The target is an AbrB/MazE/SpoVT family DNA-binding domain-containing protein from Oscillatoriales.

Target sequence: MEIRWLADVVVRIPFEDEVIVLGKGVEAIVPETEYFKNAIASGYAEKILTANIRSEATEKEEPIIDGD

Starting antibody Fv, with each chain numbered sequentially: VH: EVQLLQSGAELVRPGALVKLSCKASGFNVFEHEVHWVKQRPEQGLEWFGWISSLMGFIIYDPKFQGKASITADTSSNTAYLQLSSLTSEDTAVYYCAGFDDETEAMAYWGQGTSVTVSS VL: DVLMTQTPLSLPVSLGDQASISCRSSQSLLNRYGINWLEWYLQKPGQSPKLLIYKASNRASGVPDRFSGSGSGTDFTLKISRVEAEDLGVYYCFQSKYKISTFGGGTKLEIK

A model of the two together, with the target as the first chain:
């Protein structure tokens, strides 16, 4: 699923053998884990609808953040 | 101003259990990750693991899995390190450290808690 | 685990000398966005560690400009342009790119 991180807090998320770093306004494709479900439920992140992102394909769609 | 205030020195016997605390002020334990670092006498720093209460996970270095339990109580703004089945190898100073959003590193350190395991 | 190798283990200096400390990692610390997840910490005698450098080359708040970090990928260097007495202690490199973070073995900066 694709999310946008909304909170001012920076978080680091274990993913495979590395960590993902999420800061305010960062968009990333993430697995549907309890980590990200909790973040969305708490208002720290929001789910991005795939249709909206595809209509903006020529804009800067953010990739999955790997290791930062 | 950020402060991480750790609990007092522990003198314990082998096989015992000890729970160390790290009380934060100016630093929100719910929102920011807390790390634990071990330093044996006259030796280097050894990263132990970390907790993210916000994201709901705890990571341990496999060498300490089963030895250590990292927890946090967000209502008291305190992180904890519990060590079980203590041996002489657990005699060390244990530091808590807080993640900082600007540096994205362990910018805040407690004063350390000395644990001595003696028979 | 990512192995972090520091050299030298001990670095005796006179005050005012330049000091140079090397850190090598067994795996690249450079991520796909061009960030090196390499940090430097100083532990002065009897004190807790303190962050000096983050992301290989950025000085933490309050760190004098005589400290500089450089390098990328697997090879990193910390330099002190003019060593002062307050700089004495043990310097550690640290990687935070991988799930299991690791310290280097340390470099003791001491007076001749």
């Amino acid at each position: 699923m694709e999310i946008r991180w909304l909170a001012d807090v920076v978080v680091r998320i274990p993913f495979e053998d590395e960590v993902i770093v999420l800061g305010k306004g960062v968009e990333a494709i993430v697995p549907e884990t309890e980590y990200f479900k909790n973040a969305i439920a708490s208002g720290y992140a929001e789910k991005i609808l795939t249709a909206n992102i595809r209509s903006e394909a020529t804009e800067k769609e953010e990739p999955i953040i790997d290791g930062d | 101003e950020v402060q991480l205030l750790q609990s007092g020195a522990e003198l314990v016997r082998p096989g015992a259990l000890v729970k160390l605390s790290c009380k934060a002020s100016g630093f929100n334990v719910f929102e920011h990750e807390v790390h634990w670092v071990k330093q044996r006498p006259e030796q280097g720093l050894e990263w132990f693991g970390w907790i993210s209460s916000l994201m709901g996970f705890i990571i341990y270095d496999p060498k300490f899995q089963g030895k250590a339990s990292i927890t946090a109580d967000t209502s008291s703004n305190t992180a904890y390190l519990q060590l079980s089945s203590l041996t002489s190898e657990d005699t060390a100073v244990y530091y808590c450290a807080g993640f900082d959003d600007e540096t994205e590193a362990m910018a805040y350190w407690g004063q350390g808690t000395s644990v001595t395991v003696s028979s | 685990d990512v192995l972090m190798t520091q050299t030298p283990l001990s670095l005796p200096v006179s005050l005012g000398d330049q000091a140079s400390i090397s850190c090598r990692s067994s795996q690249s610390l450079l991520n796909r966005y061009g960030i090196n997840w390499l940090e430097w910490y100083l532990q002065k005698p009897g004190q807790s560690p303190k962050l000096l450098i983050y992301k290989a080359s950025n000085r933490a708040s309050g760190v004098p400009d005589r400290f500089s970090g450089s390098g990328s990928g697997t090879d990193f260097t910390l330099k002190i342009s003019r060593v002062e007495a307050e700089d004495l202690g043990v310097y550690y490199c640290f990687q935070s790119k991988y799930k299991i973070s690791t310290f280097g073995g340390g470099t003791k900066l001491e007076i001749k």

All structures and binding outcomes here are computational predictions, and none has been measured.

## Mutant 1: CDR-H2 and CDR-L1

Heavy-chain Gly56→Leu with light-chain Tyr33→Phe is compared with the starting design, our first template, and its predicted binding is equivalent. Leu56 rests against target Tyr35, which glycine only grazed. Phe33 gives up the tyrosine's contact with target Pro63 and its hydrogen bond to the Ile64 backbone. The effects may cancel, or both may be small. Neither edit is kept.

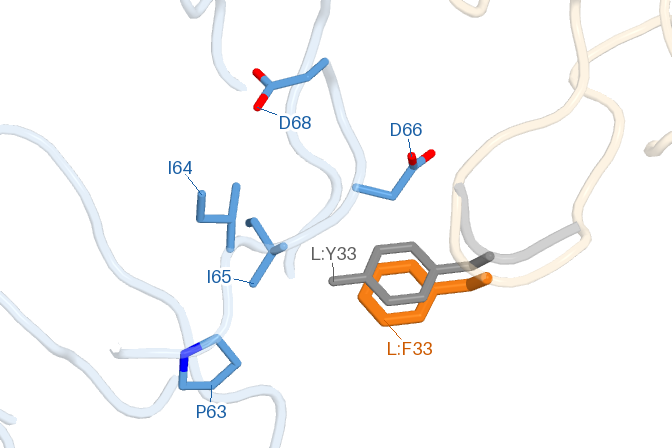
Light-chain Tyr33→Phe near target Pro63, Ile64 and Ile65, with the old side chain gray, the new one orange and target residues blue. These views use one predicted model apiece and draw its polar contacts as dashes; the text follows the consensus of the predictions, so the two can differ.

## Mutant 2: CDR-L3

For light-chain Tyr98→Lys, the computed verdict on binding is neutral. Lysine lies against target Asp17 and Glu18, as tyrosine did, and adds salt bridges to both. The cost of pulling those charges out of water may offset their attraction. The template stays.

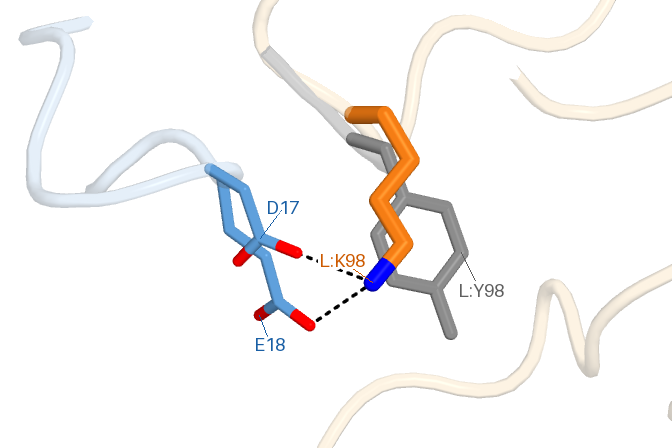
Light-chain Tyr98→Lys beside target Asp17 and Glu18.

## Mutant 3: CDR-L3

Here the edit is light-chain Tyr98→Phe, and modelled binding is unaffected. The ring still meets target Asp17 and Glu18, suggesting that the hydroxyl contributes little. The template keeps its tyrosine.

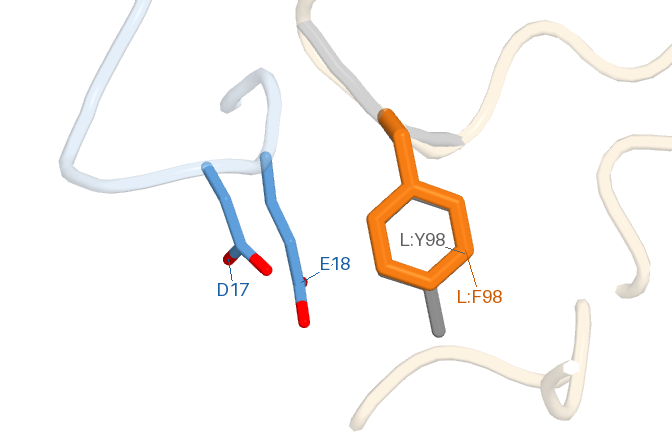
Light-chain Tyr98→Phe beside target Asp17 and Glu18, with the old binder laid onto the new pose.

## Mutant 4: CDR-H2 and CDR-L3

With heavy-chain Phe57→Ser and light-chain Lys99→His, we'd expect weaker binding than the template's. Phe57 covered target Ile13, Pro14 and Tyr35, whereas serine hardly reaches Pro14. His99 keeps the backbone pairing with target Asp17 and adds hydrogen bonds to the Glu16 and Asp17 backbone, but it too leaves Pro14. Lost nonpolar packing is a plausible cause, though either edit could be responsible. Both are dropped.

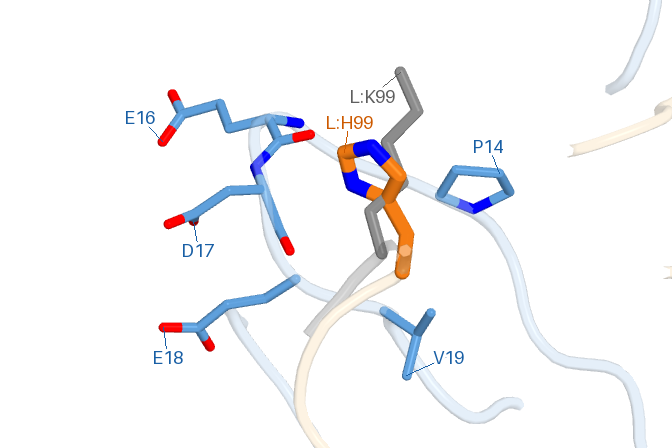
Light-chain Lys99→His near target Pro14, Glu16 and Asp17.

## Mutant 5: CDR-H3

Modelling suggests that heavy-chain Phe99→Asp costs the binder affinity. The ring lay against target Val10 and Arg12, while aspartate only brushes Arg12, and heavy-chain Glu33 trades its salt bridge with that arginine for a hydrogen bond to its backbone. An acid near arginine looks attractive, but this position seems to need a broad nonpolar face. Phe99 stays.

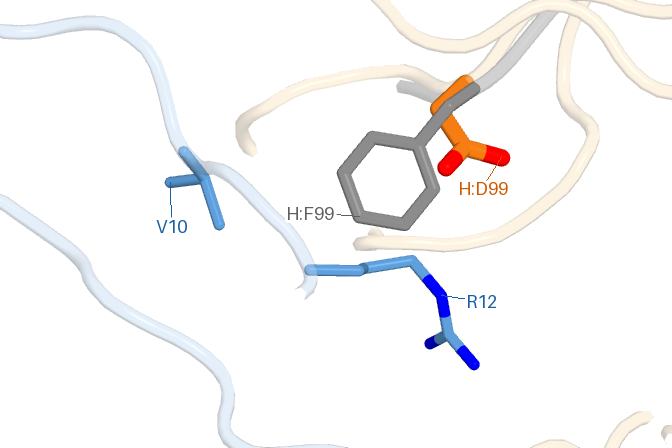
Heavy-chain Phe99→Asp beside target Val10 and Arg12.

## Mutant 6: CDR-H1 and CDR-H3

Heavy-chain Glu33→Asp with heavy-chain Asp101→Val is set against the template, and its predicted binding is worse. One carbon shorter, Asp33 loses the salt bridge to target Arg12. Val101 still touches target Val10, but cannot hydrogen-bond to its backbone through the side chain and no longer meets Val9. Two polar links vanish together, so their costs can't be separated. Neither edit is kept.

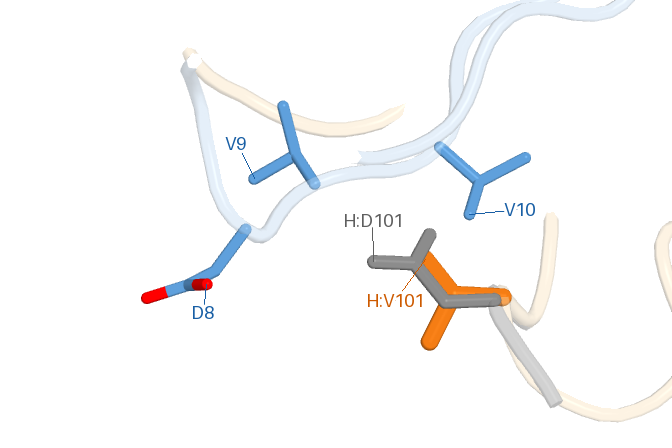
Heavy-chain Asp101→Val near target Asp8, Val9 and Val10.

## Mutant 7: CDR-L1 and CDR-L3

For light-chain Arg32→Gly and Lys97→Asn, the modelled verdict is unfavorable. Position 32 has no stable target contact before or after. Position 97 loses its backbone hydrogen bond with target Val19, and neighbouring light-chain Tyr98 slips off target Asp17. Since asparagine has the same backbone groups as lysine, a change in loop shape from either edit may be to blame. The template is unchanged.

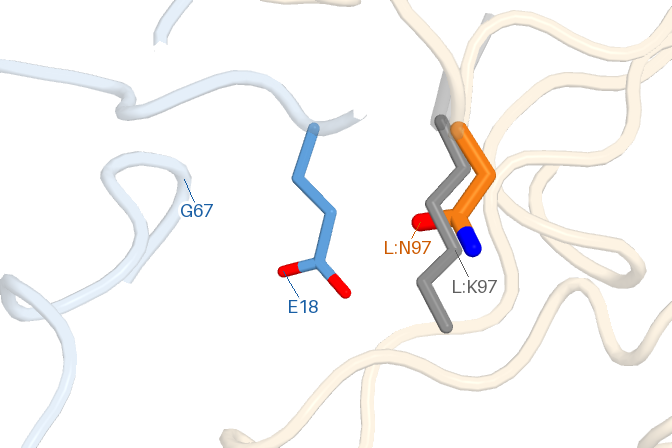
Light-chain Lys97→Asn near target Glu18 and Gly67.

## Mutant 8: CDR-H2 and CDR-L1

Here heavy-chain Gly56→Ile joins light-chain Arg32→Gln, and predicted binding is greatly diminished. In the template, Gly56 only skims target Tyr35 and Arg32 has no lasting contact. The mutant cannot be placed reliably on the target, so contacts offer no explanation. Both edits are discarded.

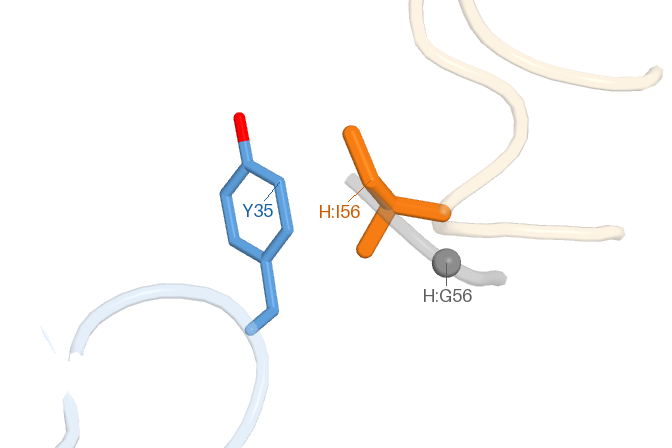
Heavy-chain Gly56→Ile near target Tyr35.

## Mutant 9: CDR-H1 and CDR-L1

With heavy-chain Glu33→Gln and light-chain Trp37→Ile, we'd expect binding to be weaker than the template's. Glutamine still lies along target Arg12 but lacks the charge for a salt bridge, and the smaller Ile37 loses tryptophan's contact with target Val21. The binder shifts, and a new hydrogen bond from light-chain Ser96 to target Arg12 apparently fails to compensate. The template stands.

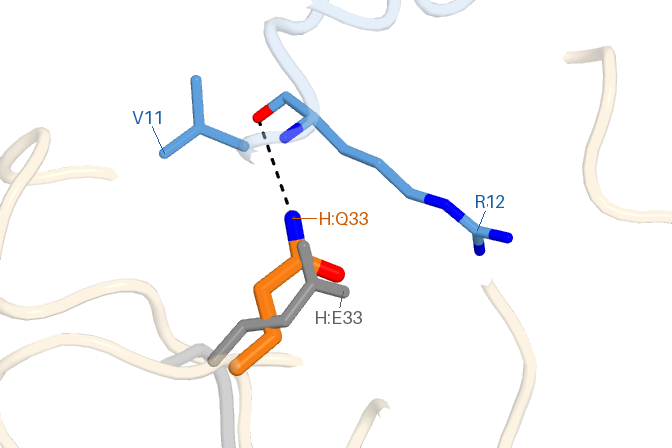
Heavy-chain Glu33→Gln beside target Val11 and Arg12.

## Mutant 10: CDR-H3 and CDR-L3

Modelling suggests that, with heavy-chain Asp101→Ser and light-chain Tyr98→Phe, the binder gains a great deal of affinity. Like aspartate, Ser101 touches target Val9 and Val10 and hydrogen-bonds to the Val10 backbone, while Phe98 stays on target Asp17 and Glu18. Elsewhere, heavy-chain Phe30 reaches target Tyr44 and heavy-chain Phe57 leaves target Tyr35.

Tyr98→Phe alone was neutral, which points to the serine, at least in this pairing. Its unchanged contacts don't explain the gain, but it may help to keep the hydrogen bond without holding a negative charge near the target's valines and Asp8. Both edits enter the new template.

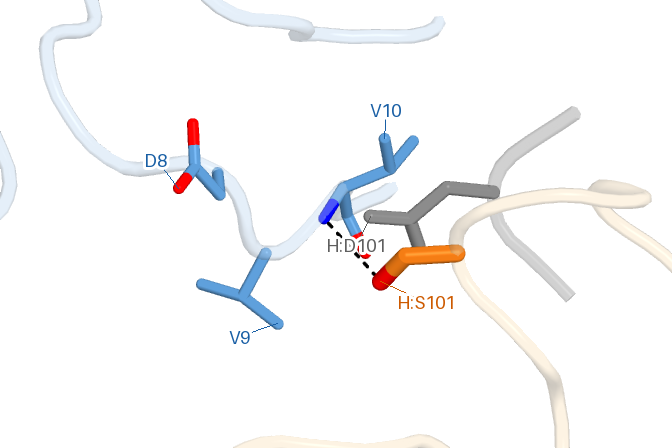
Heavy-chain Asp101→Ser near target Asp8, Val9 and Val10.

## Mutant 11: CDR-H2

Heavy-chain Met55→Leu is compared with this new template, and its predicted binding is better. Both side chains nestle against target Trp5, Val11 and Phe36, and heavy-chain Phe57 now reaches Phe36 as well. Leucine is hydrophobic like methionine but less flexible, so it may settle into this patch at a lower cost. The edit joins the template.

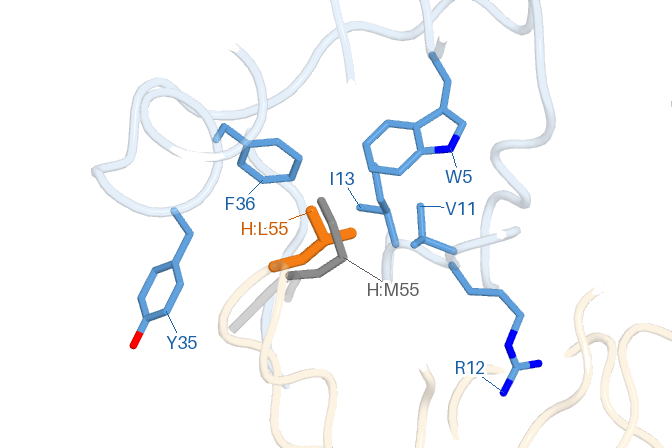
Heavy-chain Met55→Leu among target Trp5, Val11, Ile13 and Phe36.

## Mutant 12: CDR-H1 and CDR-H3

For heavy-chain Glu33→Asp and Phe99→Tyr, the computed verdict is strongly unfavorable. Asp33 again falls short of a salt bridge with target Arg12. Tyr99 keeps contact with Arg12 but loses target Val10, and heavy-chain Leu55 and Phe57 both come off target Phe36. Two conservative edits doing this much together suggests a demanding fit around the arginine. Neither is kept.

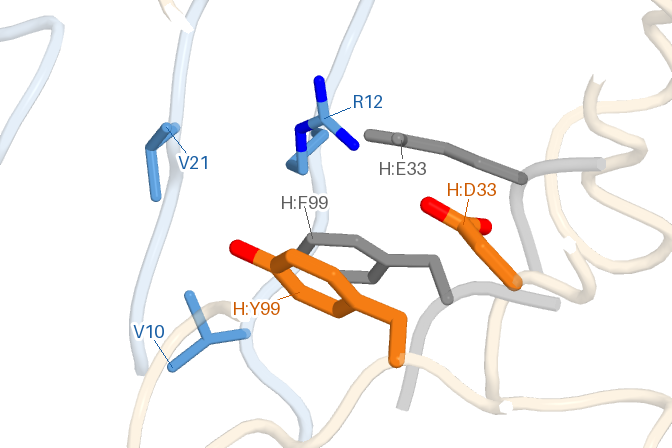
Heavy-chain Phe99→Tyr and Glu33→Asp near target Val10, Arg12 and Val21.

## Mutant 13: CDR-H3

Here the edit is heavy-chain Glu104→Gly, and modelled binding falls sharply. Glutamate leaned on target Val10, whereas glycine makes no stable contact, and the binder shifts position. No salt bridge to the target is lost, so missing packing or a floppier loop is the likelier cause. Glu104 stays.

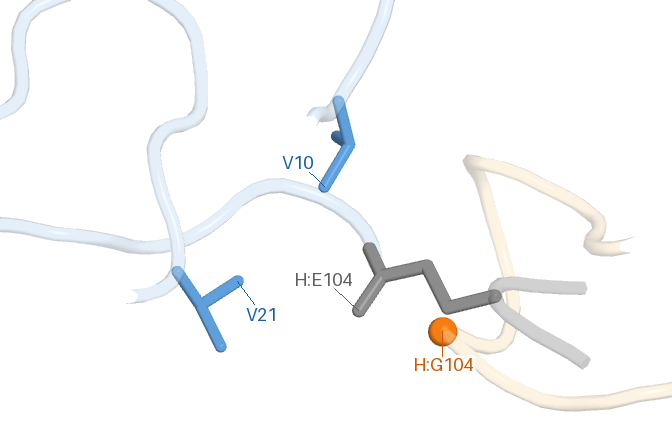
Heavy-chain Glu104→Gly near target Val10 and Val21.

## Mutant 14: CDR-H3 and CDR-L3

With heavy-chain Glu104→Pro and light-chain Phe98→Ile, we'd expect far weaker binding than the template's. Pro104 loses target Val10, and Ile98 holds target Glu18 but not Asp17. Several heavy-chain contacts with the target's aromatic residues also disappear. Rigid proline and flexible glycine both forfeit Val10, hinting that glutamate's reach matters, although Ile98 may share the blame here. Both edits are dropped.

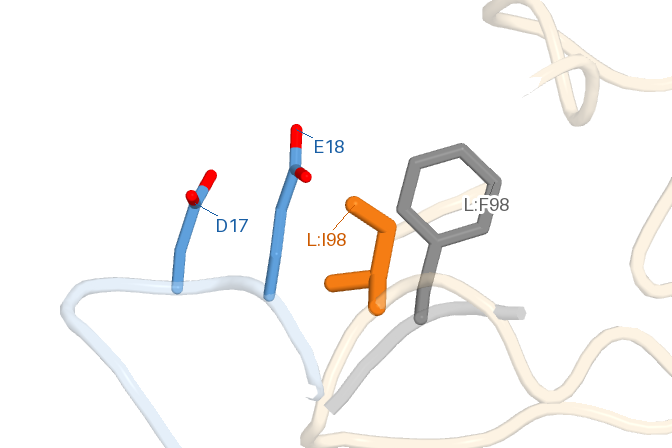
Light-chain Phe98→Ile beside target Asp17 and Glu18.

## Mutant 15: CDR-H3

Modelling suggests that, with heavy-chain Phe99→Ser and Ser101→Thr, the binder loses much of its affinity. Position 99 lets go of target Val10 and Arg12, and position 101 loses target Val9 and Val10 along with its hydrogen bond. The binder moves, bringing heavy-chain Leu54 and Leu55 onto target Tyr35. Losing the ring was already costly in mutant 5, so this says little about threonine alone. The template is retained.

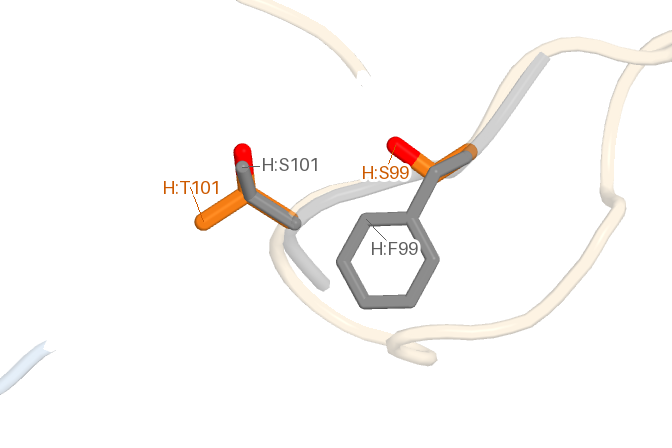
Heavy-chain Ser101→Thr and Phe99→Ser, with the old binder laid onto the new pose and no target residue close enough to draw.

## Mutant 16: CDR-H2

Heavy-chain Leu54→Arg is weighed against the template, and its predicted binding is far worse. Leucine sat against target Trp5 and Tyr44. Arginine meets target Tyr35 instead, and heavy-chain Phe30 also loses Tyr44. A long, charged side chain seems poorly suited to the spot that leucine filled, and the edit is discarded.

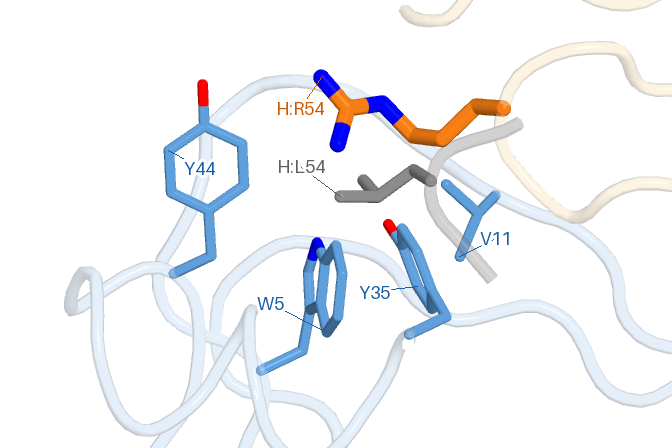
Heavy-chain Leu54→Arg among target Trp5, Val11, Tyr35 and Tyr44.

## What the predictions favor

The best design is mutant 11, which carries heavy-chain Met55→Leu and Asp101→Ser plus light-chain Tyr98→Phe. Its interface is modelled with confidence, and its predicted binding is far better than the starting design's.

Final sequence: VH: EVQLLQSGAELVRPGALVKLSCKASGFNVFEHEVHWVKQRPEQGLEWFGWISSLLGFIIYDPKFQGKASITADTSSNTAYLQLSSLTSEDTAVYYCAGFDSETEAMAYWGQGTSVTVSS VL: DVLMTQTPLSLPVSLGDQASISCRSSQSLLNRYGINWLEWYLQKPGQSPKLLIYKASNRASGVPDRFSGSGSGTDFTLKISRVEAEDLGVYYCFQSKFKISTFGGGTKLEIK

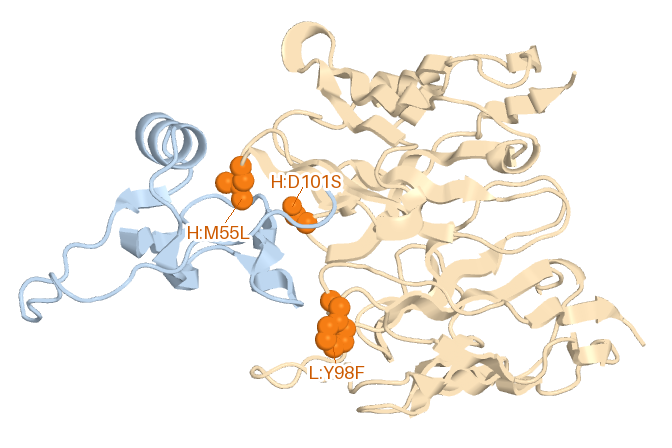
The final complex, with the target pale blue, the binder pale orange and side chains that differ from the start as orange spheres.

Around target Val9, Val10 and Arg12, the predictions favor four heavy-chain features: a glutamate at 33 with the length and charge for a salt bridge, a phenylalanine at 99, a small, neutral hydrogen-bonding serine at 101, and a glutamate at 104 that reaches Val10. On the target's hydrophobic surface, they favor heavy-chain leucines at 54 and 55 to cover Trp5, Val11, Phe36 and Tyr44, with heavy-chain Phe57 over Ile13 and Pro14. The evidence for positions 33 and 57 comes only from paired edits.

Light-chain positions 96, 97 and 99 use their backbones to hydrogen-bond with target Arg12, Val19 and Asp17, so that loop's shape looks worth preserving. Light-chain position 98 accepts tyrosine, phenylalanine or lysine, and extra salt bridges there bring no predicted gain.

The predictions argue against putting a charge in place of heavy-chain Leu54 or Phe99, shortening or neutralizing heavy-chain Glu33, or stripping the side chain from heavy-chain Glu104. They favor modest edits that preserve the existing packing and hydrogen bonds.